# Substitutions in a minibinder directed at a SpoVG family protein

The target was a SpoVG family protein from the Microgenomates group: MEMRDVKIKVFIKDKGNLIANANVSINTVLFSFVTIKGFQIWKSDRFNERLQEQVNITPPTKQTYGRYTPQVFFEDKNKWFELEQMVYDAFNTERQKGNSKPATEEVNIDDIPDNL

The starting design was a 91-residue minibinder: RDFKAEYRRLYARYGSPRRAMEELMRNNEDAFEGGLSSDEIEQLIEGAVEAMIEEDPDYDVMYFLFMFGHAGIAVSREDLERALDRVRARQ

Modelled complex:
């Protein structure tokens, strides 16, 4: 079994500009896997050169009167880019499953993101 | 006060976006307690984007959202994108 320090579960959405949610579990030294819920994958007007697609991947956010604030801080820019790629890869894998059969859109109770 | 110039000076001193912001906040507690105006937030955006992109053009909008979010400052992604576009167009 391949050792992984990051596990990602993706939930495809089929409504509007929010195209998926993701939960990211990170293996920590002190606490084993800690799960951060509420990552989002959004359609974007801007091309993401790292992912080669017009998408935004955002961490969980809090809405403060019309503005959205990330609730986590990945202080190392390049480690954030690595995580971004992992989330995108998991999203792409999950999205391909949906292409092989009709989507069932009503399955997720966690569908309301705190994101813009 | 000129948050753009102050952020740029502090960034040059500390070489860290987080430390520059924390020191700026410490130096201006009165303004932060009352909540920053749109003009003050715009000055910070311009200062941070200019200073950080001049050092490393690989920074993108998400890193700025992380940094401002950590500082407890709600910023518009759209304003950040526009500032990034302006700064990158100059270089």
């Amino acid at each position: 079994m391949e050792m992984r320090d990051v596990k990602i579960k993706v939930f495809i959405k089929d409504k509007g500009n929010l195209i998926a949610n993701a939960n990211v579990s990170i293996n920590t030294v002190l606490f084993s896997f800690v799960t951060i819920k509420g990552f989002q994958i959004w359609k974007s007007d801007r091309f993401n050169e790292r992912l080669q697609e017009q998408v935004n991947i955002t961490p969980p956010t809090k809405q403060t009167y019309g503005r959205y604030t990330p609730q986590v801080f990945f202080e190392d820019k390049n480690k954030w880019f690595e995580l971004e790629q992992m989330v995108y890869d998991a999203f792409n894998t999950e999205r391909q499953k949906g292409n092989s059969k009709p989507a069932t859109e009503e399955v997720n109770i966690d569908d309301i993101p705190d994101n813009l | 006060r000129d948050f753009k110039a102050e952020y740029r000076r502090l960034y040059a001193r500390y070489g860290s976006p987080r430390r520059a912001m924390e020191e700026l906040m410490r130096n201006n507690e009165d303004a932060f307690e009352g909540g920053l105006s749109s003009d003050e937030i715009e000055q910070l955006i311009e200062g941070a984007v200019e200073a950080m992109i001049e050092e490393d053009p690989d920074y993108d909008v998400m890193y700025f959202l992380f940094m401002f979010g950590h500082a407890g400052i709600a910023v518009s992604r759209e304003d950040l994108e526009r500032a990034l576009d302006r700064v990158r167009a100059r270089q």

The site centred on a nonpolar patch formed by target P59, P70, V72, F73, F74 and W80, which binder helix 5 covered with M62, Y63, L65, F66 and H70. Around it, binder R18, D56 and D60 formed salt bridges with target E75, K77 and R50, respectively, while binder E81 and D85 paired with target R46. All structures were computed, so every effect on binding described here is a prediction rather than a measurement.

## Step 1: D58Y and Y59F

Two binder loop residues were replaced together: D58, which grazed target K77 and F81, and Y59, which rested against K77. Predicted affinity fell sharply, and the starting design remained the current lead. No reliable binding arrangement emerged, and neither substitution could be blamed individually.

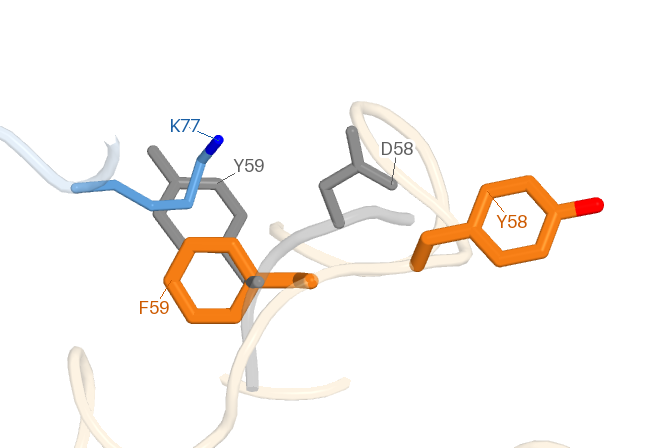
D58Y and Y59F overlaid on the earlier pose near target K77, with old side chains gray, new ones orange and target residues blue. The close-ups each come from a single predicted structure, whose polar contacts are dashed; the description keeps to bonds found in a majority of the models.

## Step 2: G34A

Alanine replaced G34, a helix 3 residue with no persistent target contact. The substitution was predicted to be beneficial and was carried forward. A34 also stayed off the interface, so contacts did not explain the gain, although alanine may have stabilized the helix relative to flexible glycine.

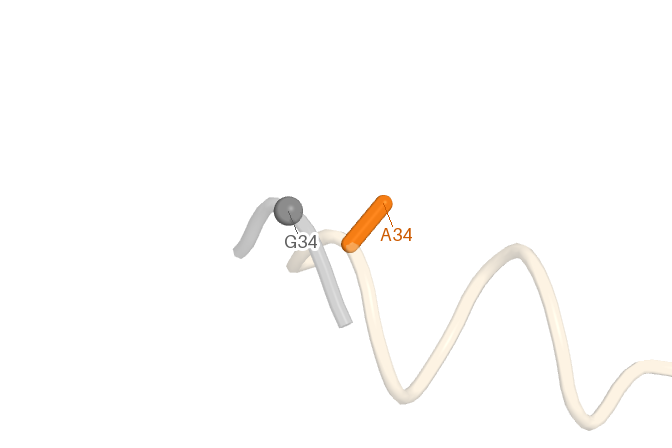
G34A, with no target residue near enough to draw.

## Step 3: Y59N

Binder Y59, which lay against target K77, became asparagine. The variant was expected to be a much weaker binder and was discarded. It could not be placed confidently on the target, perhaps because a short amide cannot reproduce the way tyrosine lies along a lysine side chain.

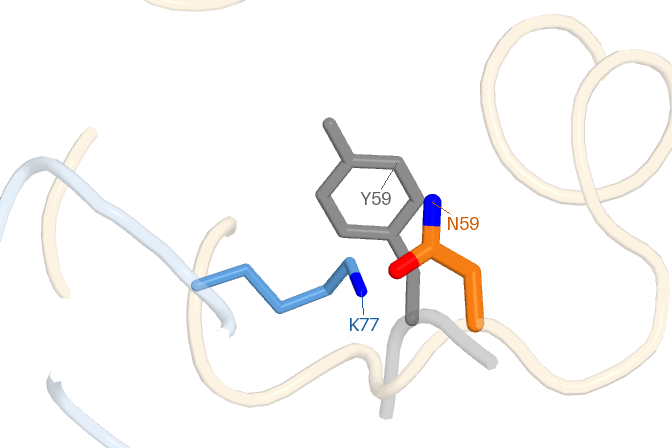
Y59N overlaid on the earlier pose beside target K77.

## Step 4: I53T

In helix 4, I53, which made no lasting contact with the target, became the smaller, more polar threonine. Predicted affinity rose, and I53T joined G34A in the current lead. T53 did not engage the target either, leaving the improvement unexplained by contacts.

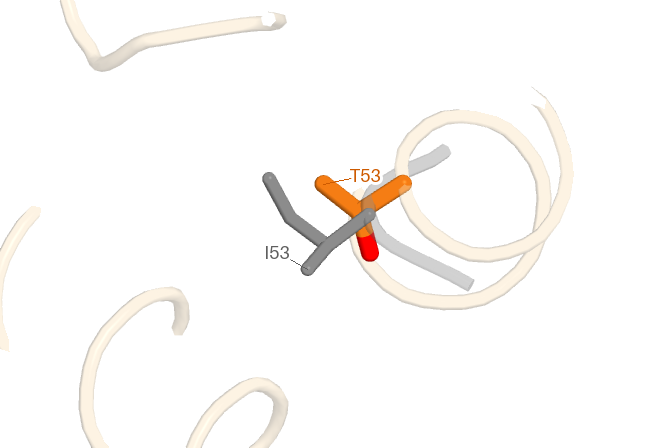
I53T, with no target residue within drawing range.

## Step 5: D56Y and M62F

This pair altered loop residue D56, salt-bridged to target K77, and helix 5 residue M62, seated against target T58, P59 and W80. It was predicted to be strongly deleterious and was dropped. No dependable pose was found; the lost charge, a rigid ring crowding the methionine site, or both may have been responsible.

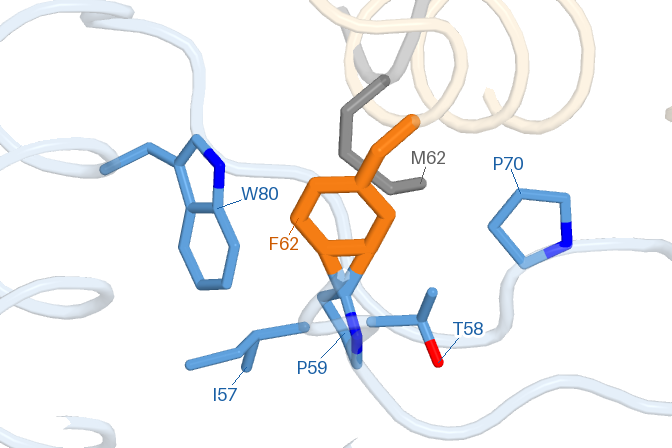
M62F among target I57, T58, P59, P70 and W80.

## Step 6: Y63M

Methionine replaced Y63 in helix 5, where tyrosine had touched target F73, E75 and K77 and hydrogen-bonded to the E75 backbone. The result was a far poorer predicted binder and was not kept.

M63 retained only F73, and the binder shifted. Binder E55 now paired with target K77, and binder D56 met target R50 and F81, while binder R18, D60 and F66 lost their respective contacts with F73, R50 and P59. The tyrosine ring and hydroxyl probably helped hold the helix in register.

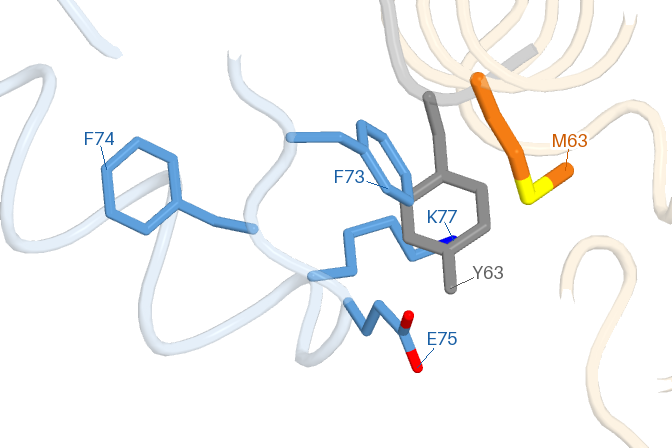
Y63M beside target F73, F74, E75 and K77.

## Step 7: R77K

Binder R77 in helix 6, hydrogen-bonded to target N56, became lysine. Predicted affinity fell, so arginine stayed. The lysine only brushed N56, suggesting that arginine's reach and hydrogen-bonding geometry mattered beyond its positive charge.

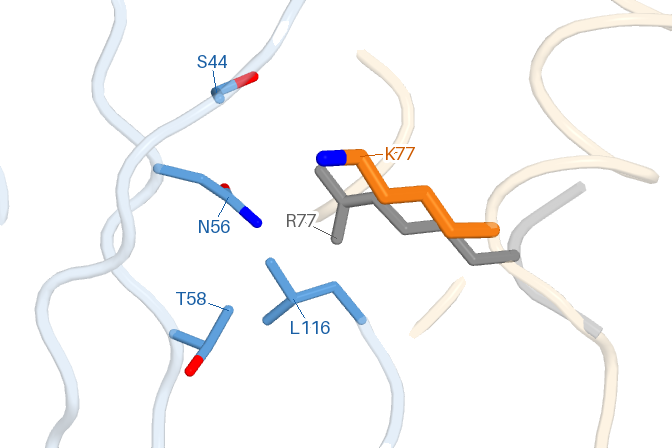
R77K near target S44, N56, T58 and L116.

## Step 8: E40D and F66M

E40D shortened a helix 4 residue outside the interface, while F66M replaced the ring lying on target P59, P70, V72, F73, F74 and W80. The variant was expected to be a much stronger binder and became the current lead.

D40 remained outside the interface, and M66 kept all of phenylalanine's partners. Binder M67 gained contact with target F73, while binder R77 lost its hydrogen bond to N56. Flexible methionine may have fitted the patch more comfortably, although the two substitutions were not tested separately.

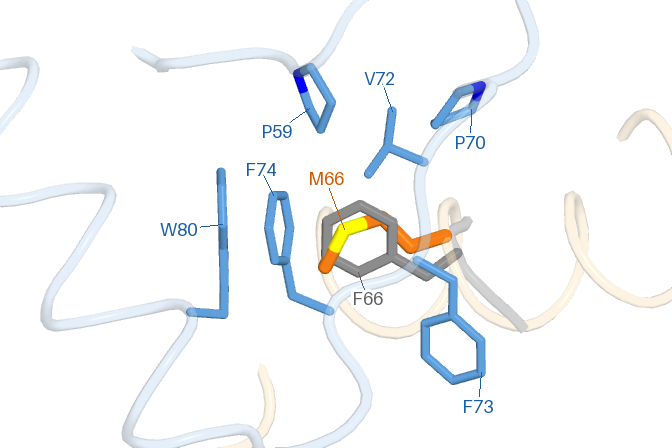
F66M against target P59, P70, V72, F73, F74 and W80.

## Step 9: D60F and H70V

Nonpolar residues replaced binder D60, which paired with target R50 and touched F81 near E84, and binder H70, which leaned on target F73. Predicted affinity fell steeply, and both were rejected. The complex had no trustworthy pose, possibly through loss of the salt bridge, though H70V may have contributed.

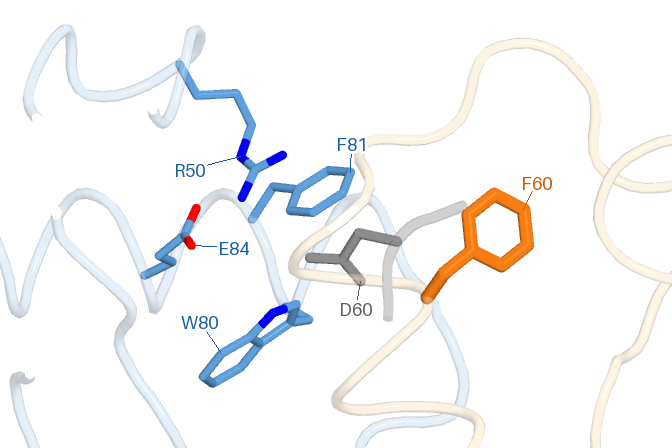
D60F near target R50, W80, F81 and E84.

## Step 10: E55A and M66F

Helix 4 residue E55, without a regular target partner, became alanine, and M66 on the nonpolar patch reverted to phenylalanine. The combination was predicted to be highly deleterious and was set aside.

A55 made no stable contact, and F66 touched the same residues as methionine. Binder M67 lost target F73, and binder R77 traded packing against N56 for a hydrogen bond. This mirrored step 8 and suggested a preference for methionine, with E55A as a confounding factor.

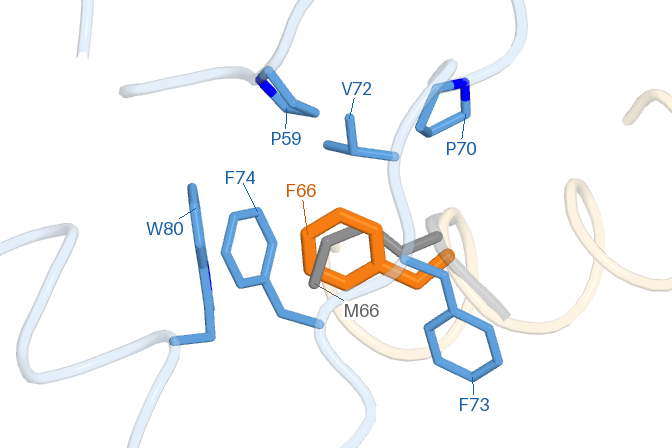
M66F against target P59, P70, V72, F73, F74 and W80.

## Step 11: D79W and D85N

Two helix 6 aspartates were replaced: D79, which skimmed target R67, and D85, which paired with target R46. The variant was a poorer predicted binder and was not retained. W79 still scarcely reached R67, N85 lost the salt bridge, and binder R77 no longer lay against N56. The missing charge at position 85 was a plausible but unisolated cause.

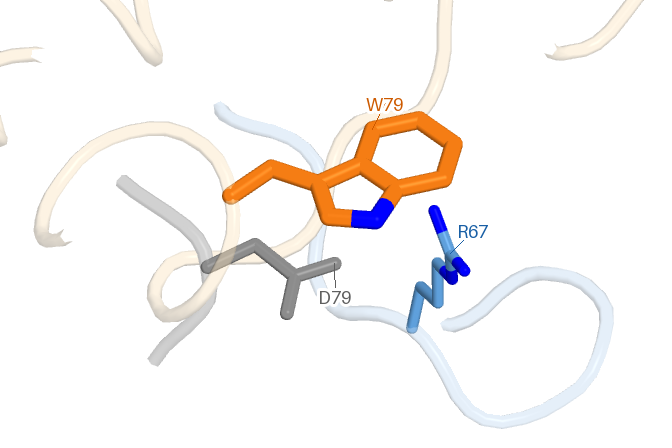
D79W beside target R67.

## Step 12: M66A

Binder M66, which spanned the nonpolar patch, was trimmed to alanine. Predicted affinity fell markedly, and methionine was kept. A66 reached only target P70 and F73, binder R18 lost F73, and binder R77 switched from packing to hydrogen bonding with N56. A methyl group probably left the centre of the interface underfilled.

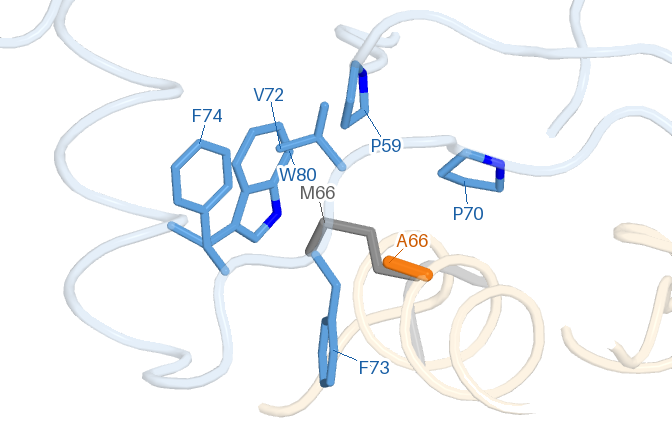
M66A facing target P59, P70, V72, F73, F74 and W80.

## Step 13: Y59D

Aspartate took the place of binder Y59 alongside target K77. This was predicted to be strongly deleterious and was not adopted. D59 formed a backbone hydrogen bond with target R50 but no salt bridge to K77, and binder R77 lost its packing against N56. Complementary charge apparently could not replace tyrosine's contact.

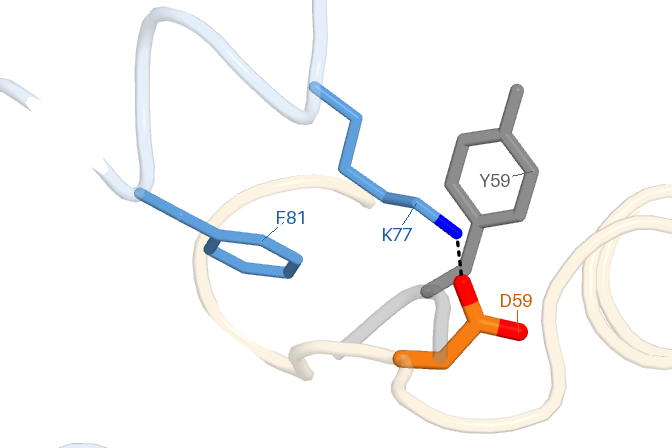
Y59D near target K77 and F81.

## Step 14: D60Q

Binder D60, salt-bridged to target R50 and close to F81 and E84, became glutamine. The variant was expected to be a far weaker binder, leaving the current lead unchanged. Its placement was uncertain, which suggested that pairing with R50 outweighed any repulsion from E84, consistent with step 9.

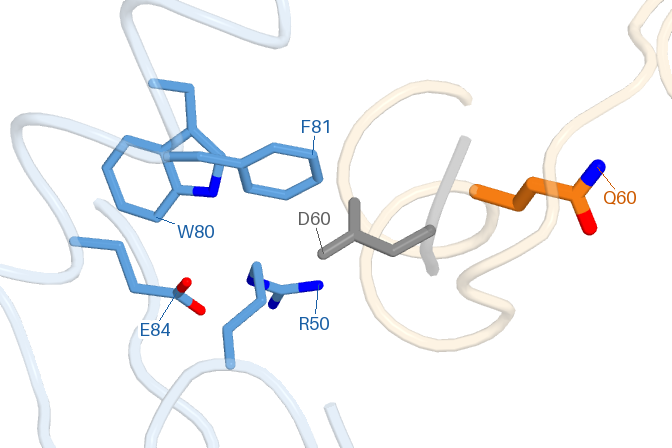
D60Q near target R50, W80, F81 and E84.

## Step 15: M66F and H70Q

In helix 5, phenylalanine replaced M66 on the nonpolar patch, and glutamine replaced H70 against target F73. Predicted affinity fell greatly, and the pair was discarded. No convincing pose remained. Since earlier F66 designs had docked, losing the histidine ring may have added to the damage.

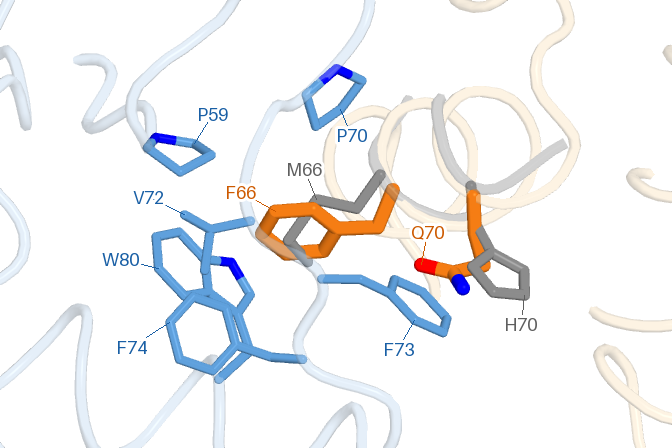
M66F and H70Q with target P59, P70, V72, F73, F74 and W80.

## Step 16: Y59R and M66N

Binder Y59, next to target K77, became arginine, while M66 on the nonpolar patch became asparagine. This gave a much poorer predicted binder, which was dropped. The binding geometry was unresolved. A positive charge beside lysine and a polar amide on a hydrophobic surface were both plausible liabilities.

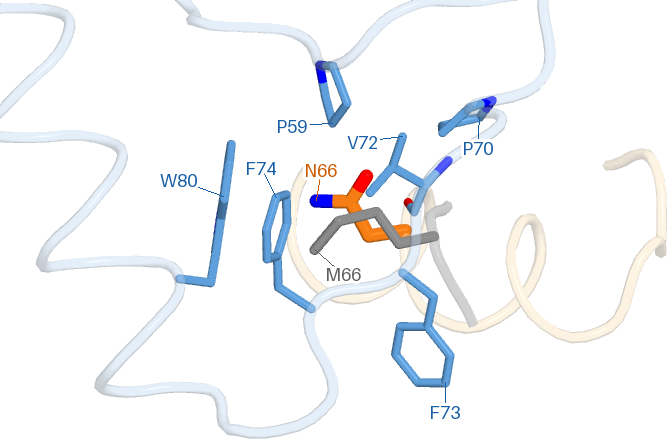
M66N overlaid on the earlier pose with target P59, P70, V72, F73, F74 and W80.

## Step 17: Y59H

Histidine replaced binder Y59 at its contact with target K77. The substitution was predicted to be highly deleterious and was rejected. H59 still lay against K77, binder D58 gained a backbone hydrogen bond to that lysine, and binder R77 lost its packing against N56. These modest changes did not readily explain so large a loss.

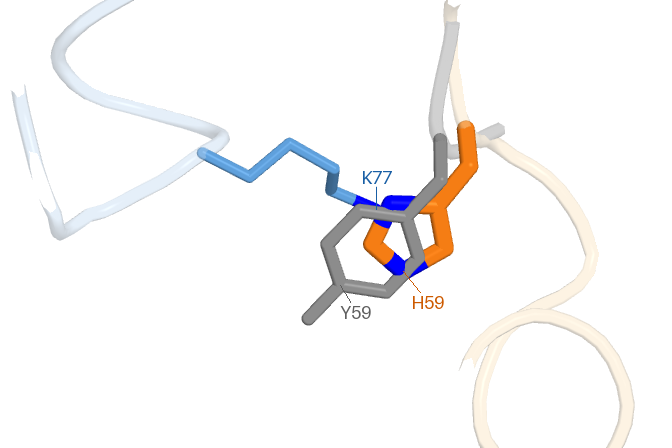
Y59H beside target K77.

## Step 18: Y59F

Y59F removed only the hydroxyl from the binder ring resting on target K77. Predicted affinity fell sharply, and tyrosine was retained. F59 held no consistent target contact, although binder R77 regained its hydrogen bond to N56. The hydroxyl may have positioned the ring or its loop, which would fit the poor showing of every replacement tried here.

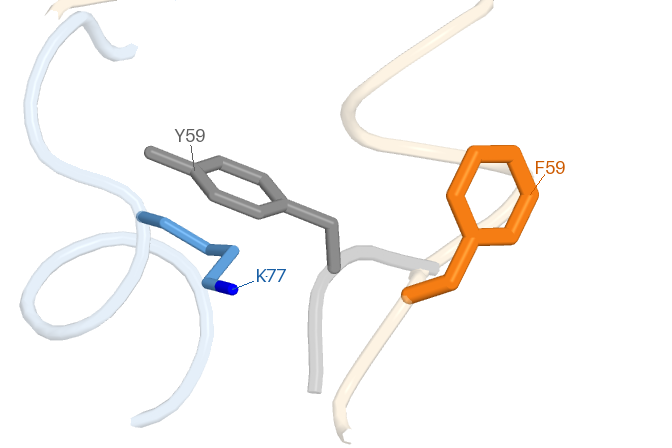
Y59F beside target K77.

## The design carrying G34A, E40D, I53T and F66M

The best design overall, expected to be a much stronger binder than the start, had a confidently modelled interface and this sequence: RDFKAEYRRLYARYGSPRRAMEELMRNNEDAFEAGLSSDDIEQLIEGAVEAMTEEDPDYDVMYFLMMFGHAGIAVSREDLERALDRVRARQ

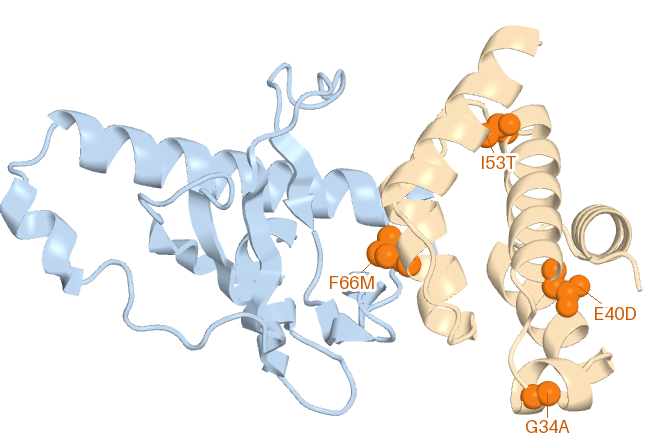
The final complex, with the target pale blue, the binder pale orange and the substituted side chains as orange spheres.

## What the predictions favored

The predictions favored a helix that filled the target's nonpolar patch, with methionine at binder position 66 and tyrosine at 63 reaching the target E75 backbone. Alanine at 66 was disfavored, as were paired substitutions placing phenylalanine or asparagine there. Binder M62 and H70 also appeared worth keeping, though neither was changed alone.

At the rim, the preferred binder residues were tyrosine at 59 against target K77, aspartate at 60 against R50 and arginine at 77 against N56, with less direct support for aspartates at 56 and 85. Away from the interface, A34 and T53 were each predicted to help. The changes to avoid were shrinking the central hydrophobic contact, neutralizing the salt bridges and replacing either interface tyrosine, even, at position 59, with phenylalanine.